Designing a minibinder against a putative cytidylate kinase

Our target is a putative cytidylate kinase from Spirochaetales: MAVLTISRDIGSGGLELARRTAELTNYLIADKSVIEHIMREYGFVNFDKSYESSGSFFSAEEELTERTLSFLDQVIRAIARTNNCIIIGRGGFVPLTGFSDAIHIRVTAPFSVRVDRVMRESNLLSRIDAEQVVLKKDKARRGFLARYYGVRWEDTVPFDMVVNVDIFGIDPLAHLLADTLDQLMSKQVNPPSVQDISVDPILLEVAQKQLAEHYEIEQDL

We start from this minibinder: MTREEYLKEFERFKAESPEFFIDEEEYQEILREMKEAIDNSPTEKEIGKKMQAGAIKFVLMAAM

A model of the two together, with the target as the first chain:
Amino acid sequence: MAVLTISRDIGSGGLELARRTAELTNYLIADKSVIEHIMREYGFVNFDKSYESSGSFFSAEEELTERTLSFLDQVIRAIARTNNCIIIGRGGFVPLTGFSDAIHIRVTAPFSVRVDRVMRESNLLSRIDAEQVVLKKDKARRGFLARYYGVRWEDTVPFDMVVNVDIFGIDPLAHLLADTLDQLMSKQVNPPSVQDISVDPILLEVAQKQLAEHYEIEQDL
Amino acid sequence: MTREEYLKEFERFKAESPEFFIDEEEYQEILREMKEAIDNSPTEKEIGKKMQAGAIKFVLMAAM
Repeated sequence: MAVLTISRDIGSGGLELARRTAELTNYLIADKSVIEHIMREYGFVNFDKSYESSGSFFSAEEELTERTLSFLDQVIRAIARTNNCIIIGRGGFVPLTGFSDAIHIRVTAPFSVRVDRVMRESNLLSRIDAEQVVLKKDKARRGFLARYYGVRWEDTVPFDMVVNVDIFGIDPLAHLLADTLDQLMSKQVNPPSVQDISVDPILLEVAQKQLAEHYEIEQDL
Repeated sequence: MTREEYLKEFERFKAESPEFFIDEEEYQEILREMKEAIDNSPTEKEIGKKMQAGAIKFVLMAAM
């Protein structure tokens, strides 16, 4: 079993790359929507337990943020335990660092290409406005990774590959990733494996349910 | 806590975590949804769950 994490620069085509790779491999995609639903369902279960034991759900804002980040890390690990999947995000690699069957990819493209993609996706943005969107999103990602994970966005060391979509295009890169995942699946997995991660059985059940429901919704559309 | 106190917690969260809140339109949409959900909640427990759901959305806005 293998997991692919895709950490994308805005406007790089990372989501399109993930979708094409999923088509070629039959991997499930865990995107923002799937992760949010799992976090909410598990958070409700965990909240009831905490509330019954303490009678309070907040003591400080830092506790809320830290608890929410802890939920995110647990959810990412549970998803990795449940299926062959592609996890899409800006920090999805951090909880899965150091596992021999998890591959961490950063997807990027030149600034101008990313601006053009943002303009196409938003029909109403001027080029100057699209440039500001890209700059703001890059800054937010950098700030988040640095503050909460201690990772510099500019560093390439946390990633197994950094790919430039503009040079190669989506389809050739998706085939490269699919072939890489096939080869990883065909060799003996050395510890540590994502299958060895200790995960709450209730969270595993929630993750499986939400992944199944998400794919049923997407197939109907 | 009152509804007003919970909503003030989210505004304080934004002020202390500016790296999450670079998309003002998305923030205002999330905040509006939270205010409506909190206003319709009958108990402090339900308010707490809505605040947790909101925190998840704000974290994912930055992380995803």

All the structures and binding outcomes here are computed, and none has been measured.

Trial 1. We begin in the binder's first helix, changing glutamate 19 to valine. The result is a predicted gain, and this becomes the baseline, the design to beat. Glu19 lies against target Gly143 and forms a salt bridge with Arg147, whereas Val19 has no lasting partner. The binder shifts, bringing its Met1 to target Phe58 and its Ala55 to target Thr68, so the benefit may come from the new placement.

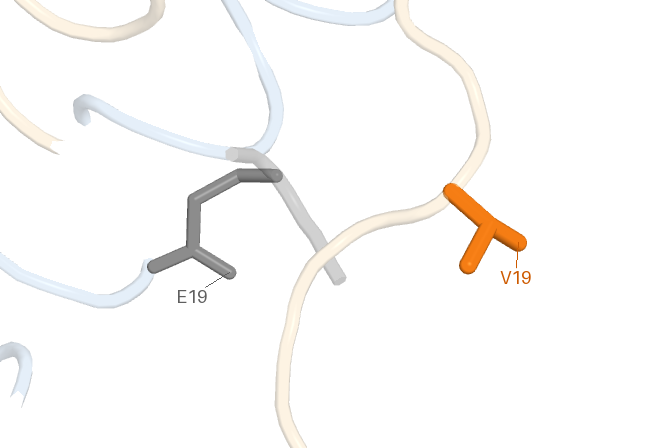
Glutamate 19 to valine, with the old binder overlaid on the new pose, the old side chain gray and the new orange; target residues, blue elsewhere, are too distant to draw. Each close-up shows one of several predicted models, with close polar atoms joined by dashes; the text goes by what most predictions agree on, which may be fewer bonds.

Trial 2. In the third helix we change lysine 49 to tryptophan and leucine 60 to isoleucine. The pair is predicted to impair binding, so the baseline stays. Tryptophan keeps lysine's contacts with target Phe44 and Phe47 but cannot form its salt bridge to Asp48. Isoleucine, branching nearer the backbone, no longer reaches target Leu72. The pose moves too, and either substitution could be responsible.

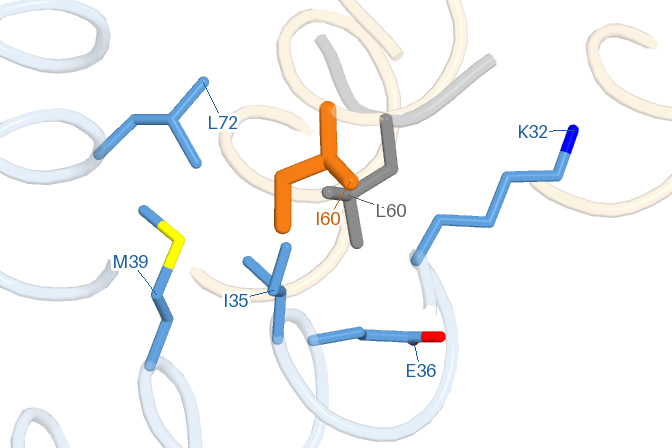
Leucine 60 to isoleucine, among target Lys32, Ile35, Glu36, Met39 and Leu72.

Trial 3. Next come isoleucine 22 to glutamate, in a loop, with lysine 45 to glutamate and lysine 49 to leucine, in the third helix. We get a large predicted loss and keep none of them. Both lysines pair with target Asp48 and rest against nearby aromatic rings, while neither replacement holds a contact. Binder residue 22 trades target Val133, Lys136 and Lys137 for Lys139. Removing the positive charges beside Asp48 is a plausible cause, though not isolated here.

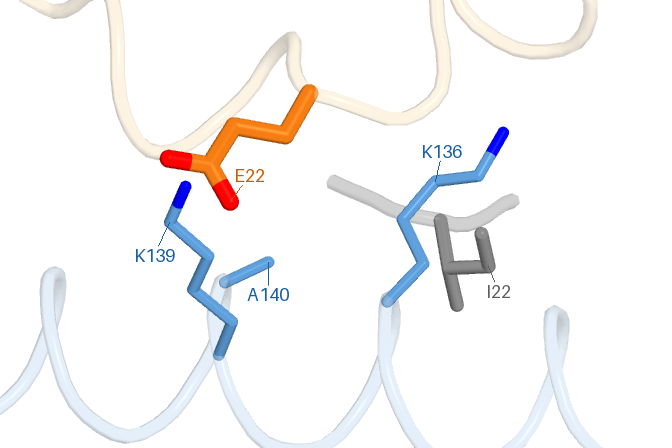
Isoleucine 22 to glutamate near target Lys136, Lys139 and Ala140, with the old binder overlaid on the new pose.

Trial 4. In the same loop, we try isoleucine 22 to valine alone. Predicted binding is about the same, and the baseline stands. The shorter side chain keeps target Lys137 but lets go of Val133 and Lys136. Those contacts seem dispensable, or are perhaps offset by a new backbone hydrogen bond from binder Glu16 to target Arg147.

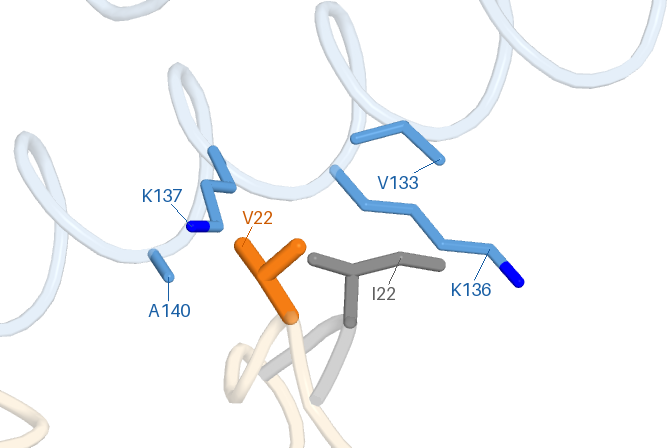
Isoleucine 22 to valine, beside target Val133, Lys136, Lys137 and Ala140.

Trial 5. Now we change phenylalanine 20 to methionine in the first helix and alanine 55 to glutamate in the third. This is a far poorer predicted binder, and we discard it. In the baseline, Phe20 meets target Lys139 and Ala140, and binder Ala55 sits against target Leu64 and Thr68. Burying a larger, charged group there could be costly, but the variant cannot be placed reliably, so we have no new contacts to test that idea.

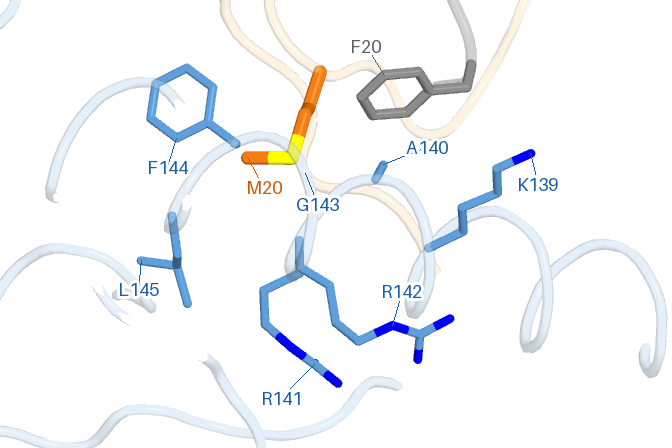
Phenylalanine 20 to methionine, with the variant overlaid on the earlier pose beside target Lys139 through Leu145.

Trial 6. Back in the third helix, we take lysine 49 to glycine. It gives a predicted loss, so lysine stays. With the side chain go the salt bridge to target Asp48 and the packing against Phe44 and Phe47; glycine only grazes target Tyr51, and the binder shifts. Lysine probably suits this spot because it offers a hydrocarbon stem to the rings and a charged tip to the acid. Glycine may also weaken the helix.

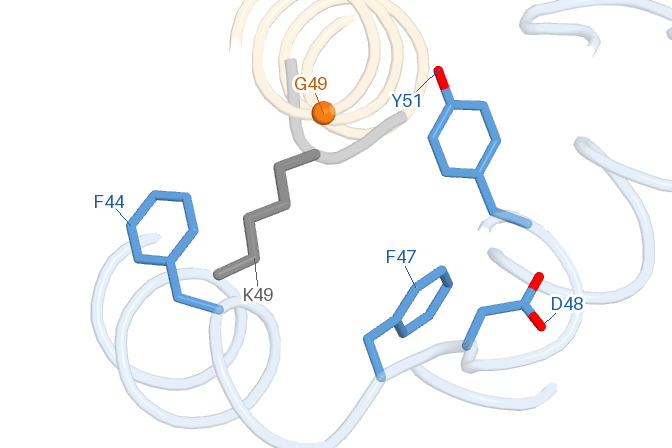
Lysine 49 to glycine, facing target Phe44, Phe47, Asp48 and Tyr51.

Trial 7. In the first helix, we change glutamate 9 to leucine. This is predicted to improve binding, and we carry it forward. Glu9 has no settled contact, but Leu9 lies against target Phe58 and Glu62. Binder Met1 also gains target Ser59 and Ala60, although binder Tyr6 and Met51 leave Phe58. A likely explanation is that leucine covers the aromatic ring while removing a negative charge near an acidic target loop.

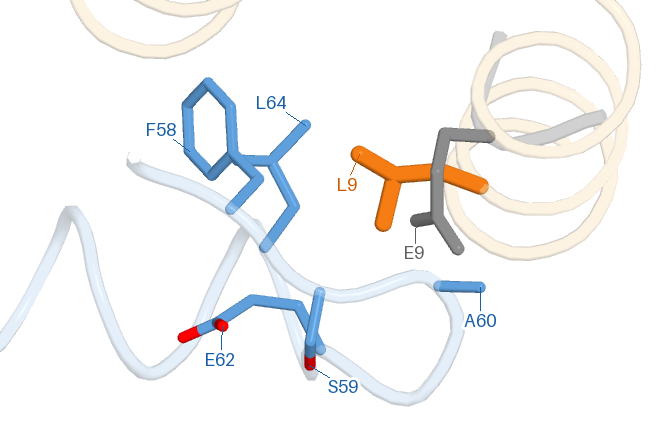
Glutamate 9 to leucine, with target Phe58, Ser59, Ala60, Glu62 and Leu64.

Trial 8. One helical turn along, we try arginine 12 to lysine. The prediction hardly moves, so we keep the baseline. Arginine hydrogen-bonds to the target backbone at Ala60, Glu61 and Glu62, whereas lysine forms a salt bridge with target Glu63. These look like comparable ways for a positive side chain to hold the loop.

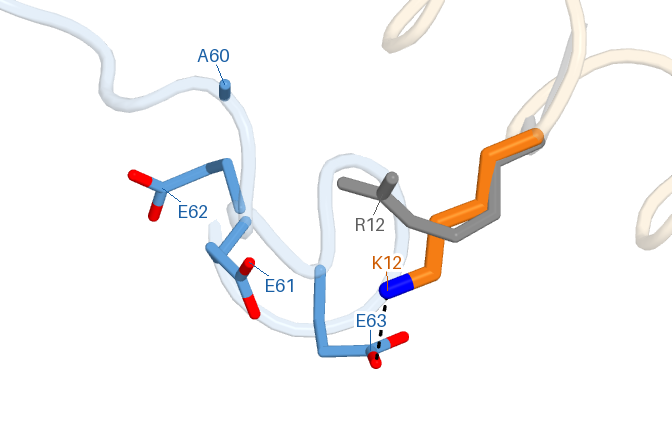
Arginine 12 to lysine, beside target Ala60, Glu61, Glu62 and Glu63.

Trial 9. We combine leucine 9 to aspartate, in the first helix, with glutamine 52 to asparagine and isoleucine 56 to threonine, in the third. The predicted loss is large, and we drop all three. Asp9 still touches target Phe58 and adds hydrogen bonds to Ser56 and the Phe57 backbone. Asn52 meets target Phe47 instead of Gly43, Phe57 and Phe58, while Thr56 swaps target Arg40 for Thr68. The binder moves, and its Met1 leaves the target loop. Perhaps the new hydrogen bonds cannot repay lost nonpolar cover, but we cannot single out one substitution.

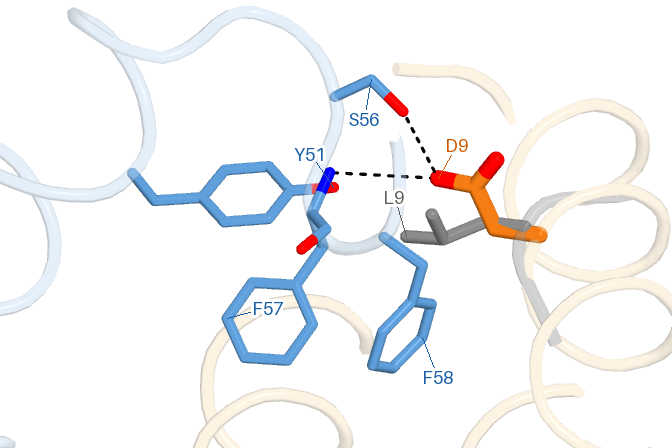
Leucine 9 to aspartate near target Tyr51, Ser56, Phe57 and Phe58, with the old binder overlaid on the new pose.

Trial 10. In the loop before the third helix, we change serine 41 to alanine. Predicted binding stays level, and the baseline is unchanged. Neither side chain engages the target consistently, which fits a position with little say in the interface, despite small contact changes elsewhere.

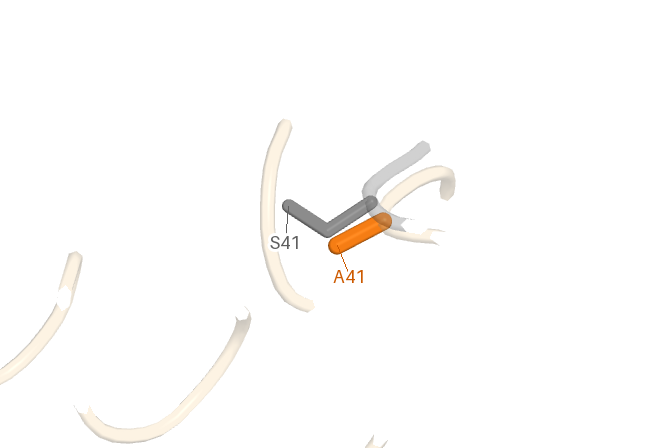
Serine 41 to alanine, with no target residue near enough to draw.

Trial 11. Returning to the third helix, we take glutamine 52 to valine. There is no clear predicted gain or loss, so glutamine remains. Valine gives up the hydrogen bond to the backbone of target Gly43, keeps Phe57 and Phe58, and adds Phe44. Among these aromatic rings, nonpolar contact can apparently stand in for the polar bond.

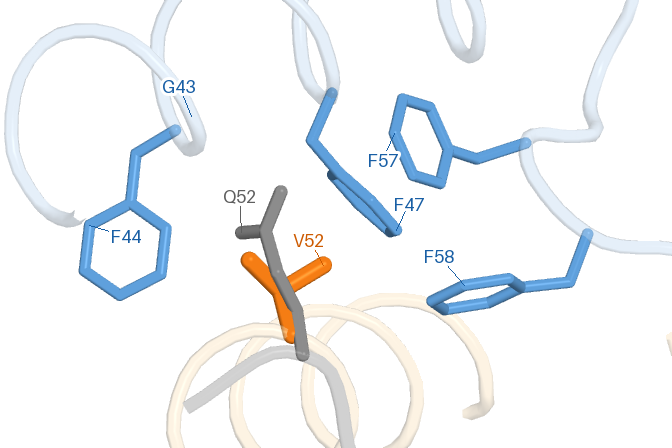
Glutamine 52 to valine, among target Gly43, Phe44, Phe47, Phe57 and Phe58.

Trial 12. Here we change phenylalanine 21 to isoleucine in the first helix, plus glutamine 52 to isoleucine and isoleucine 56 to serine in the third. The predicted outcome is roughly a tie, and the baseline holds. Binder residue 21 only skims the target either way. Ile52 loses glutamine's hydrogen bond but adds target Phe44 and Phe47, while Ser56 keeps target Met39 and loses Arg40. Binder Lys45 also loses its salt bridge to target Asp48. Gains and losses may be cancelling.

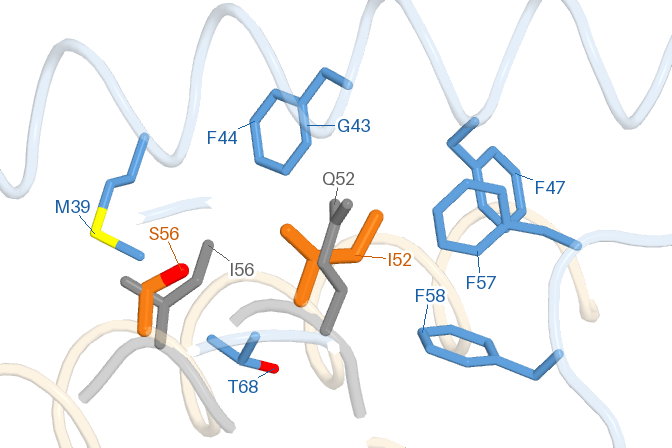
Glutamine 52 to isoleucine and isoleucine 56 to serine, with target residues including Met39, Phe44, Phe47 and Phe58.

Trial 13. At the end of the first helix, we try phenylalanine 21 to tyrosine. It makes little difference to predicted binding and is not kept. Both rings merely brush target Lys136 and Ala140, so the added hydroxyl seems to find nothing useful. Binder Phe20 picks up target Arg147 and Tyr148, without evident net benefit.

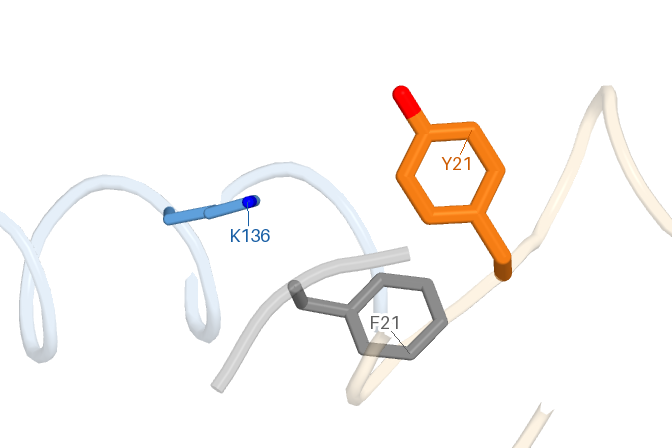
Phenylalanine 21 to tyrosine near target Lys136, with the old binder overlaid on the new pose.

Trial 14. We now put arginine 12 to lysine and proline 18 to aspartate, both in the first helix, together with serine 41 to alanine in the loop. This is a better predicted binder, and all three enter the baseline. Lys12 again exchanges arginine's hydrogen bonds for a salt bridge to target Glu63, while binder positions 18 and 41 lack a stable partner before and after. Elsewhere, binder Phe20 gains target Arg147, and binder Glu24 pairs with target Arg141. Since Lys12 and Ala41 are each neutral alone, we can suspect Asp18 or the combination, but direct contacts do not settle it.

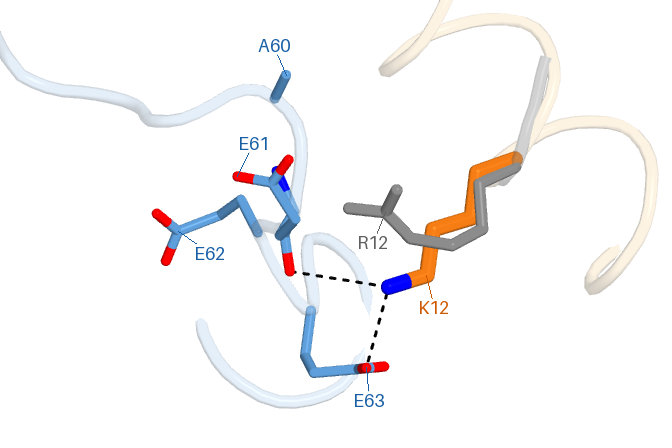
Arginine 12 to lysine, alongside target Ala60 through Glu63.

Trial 15. Along the third helix, we change glycine 48 to leucine, phenylalanine 58 to leucine and alanine 62 to tyrosine. Together they are predicted to impair binding, and we leave them behind. Leu48 fills out glycine's faint contacts, meeting target Phe47, Tyr51, Phe57 and Phe58, and Tyr62 adds target Arg141. But the binder's own residue 58 loses target Phe144, and its Lys49 loses the salt bridge to target Asp48. Those losses may outweigh the extra packing, though the blame cannot be apportioned.

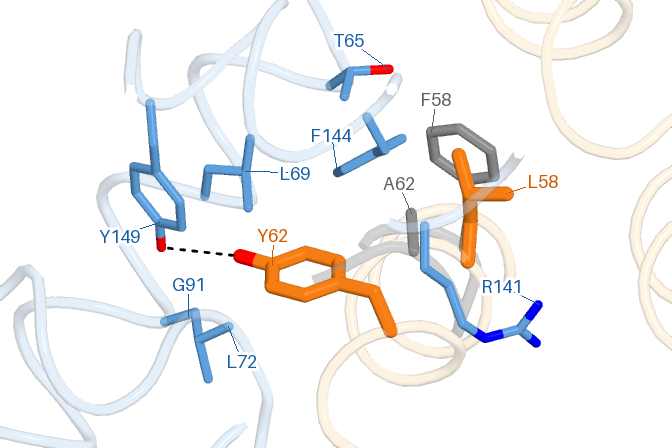
Alanine 62 to tyrosine and phenylalanine 58 to leucine, with target residues including Thr65, Arg141 and Phe144.

Trial 16. We change isoleucine 22 to lysine in the loop and alanine 63 to valine at the end of the third helix. The pair brings a predicted gain, and we keep both. Binder residue 22 now has no persistent contact in either form. Val63 retains alanine's contact with target Phe144 and its backbone hydrogen bond to Gly91, and also reaches target Leu69 and Tyr149. It takes over a backbone hydrogen bond to target Arg90 from binder Met64. Better filling of a nonpolar pocket is a reasonable inference, although valine is not tested alone.

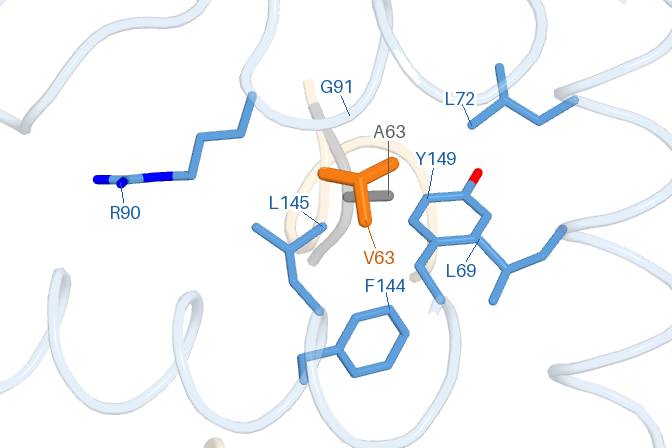
Alanine 63 to valine, with target residues including Leu69, Arg90, Gly91, Phe144 and Tyr149.

That gives us the best design overall, carrying Leu9, Lys12, Asp18, Val19, Lys22, Ala41 and Val63. It is a far better predicted binder than the starting design, with a confidently modelled interface.

Here is its sequence: MTREEYLKLFEKFKAESDVFFKDEEEYQEILREMKEAIDNAPTEKEIGKKMQAGAIKFVLMAVM

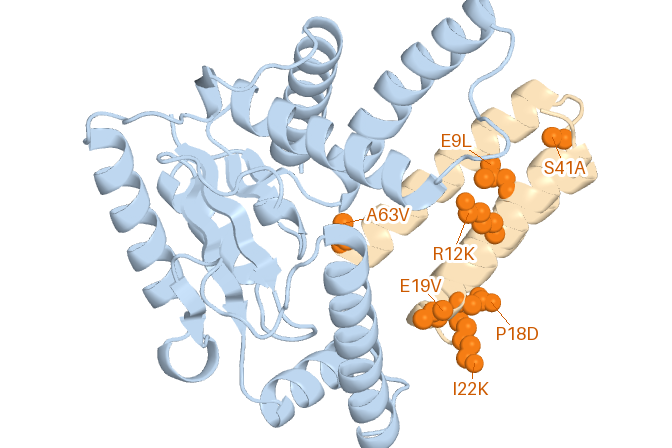
The whole final complex, with the target pale blue, the binder pale orange and side chains that differ from the start as orange spheres.

So what does this target want? Along the binder's third helix, the predictions favor a largely nonpolar face: small Ala55 against target Leu64 and Thr68, then Val59, Leu60, Val63 and Met64 against the surface around target Leu69 and Leu72, with binder Phe58 on target Phe144. They favor lysine at binder position 49, where it joins Lys45 in serving both target Asp48 and the neighboring rings. On the first helix, they favor leucine at position 9 against target Phe58, either arginine or lysine at 12 beside the acidic loop, and valine over glutamate at 19. Binder position 52 accepts glutamine or a branched nonpolar side chain, and positions 21, 22 and 41 tolerate conservative substitutions.

As for what to avoid, the predictions argue most directly against removing binder Lys49. More tentatively, because the evidence involves combined substitutions, they disfavor acidic residues at binder positions 45 and 55, short polar residues at 9, 52 and 56 together, and added bulk that comes at the expense of existing salt bridges and aromatic contacts.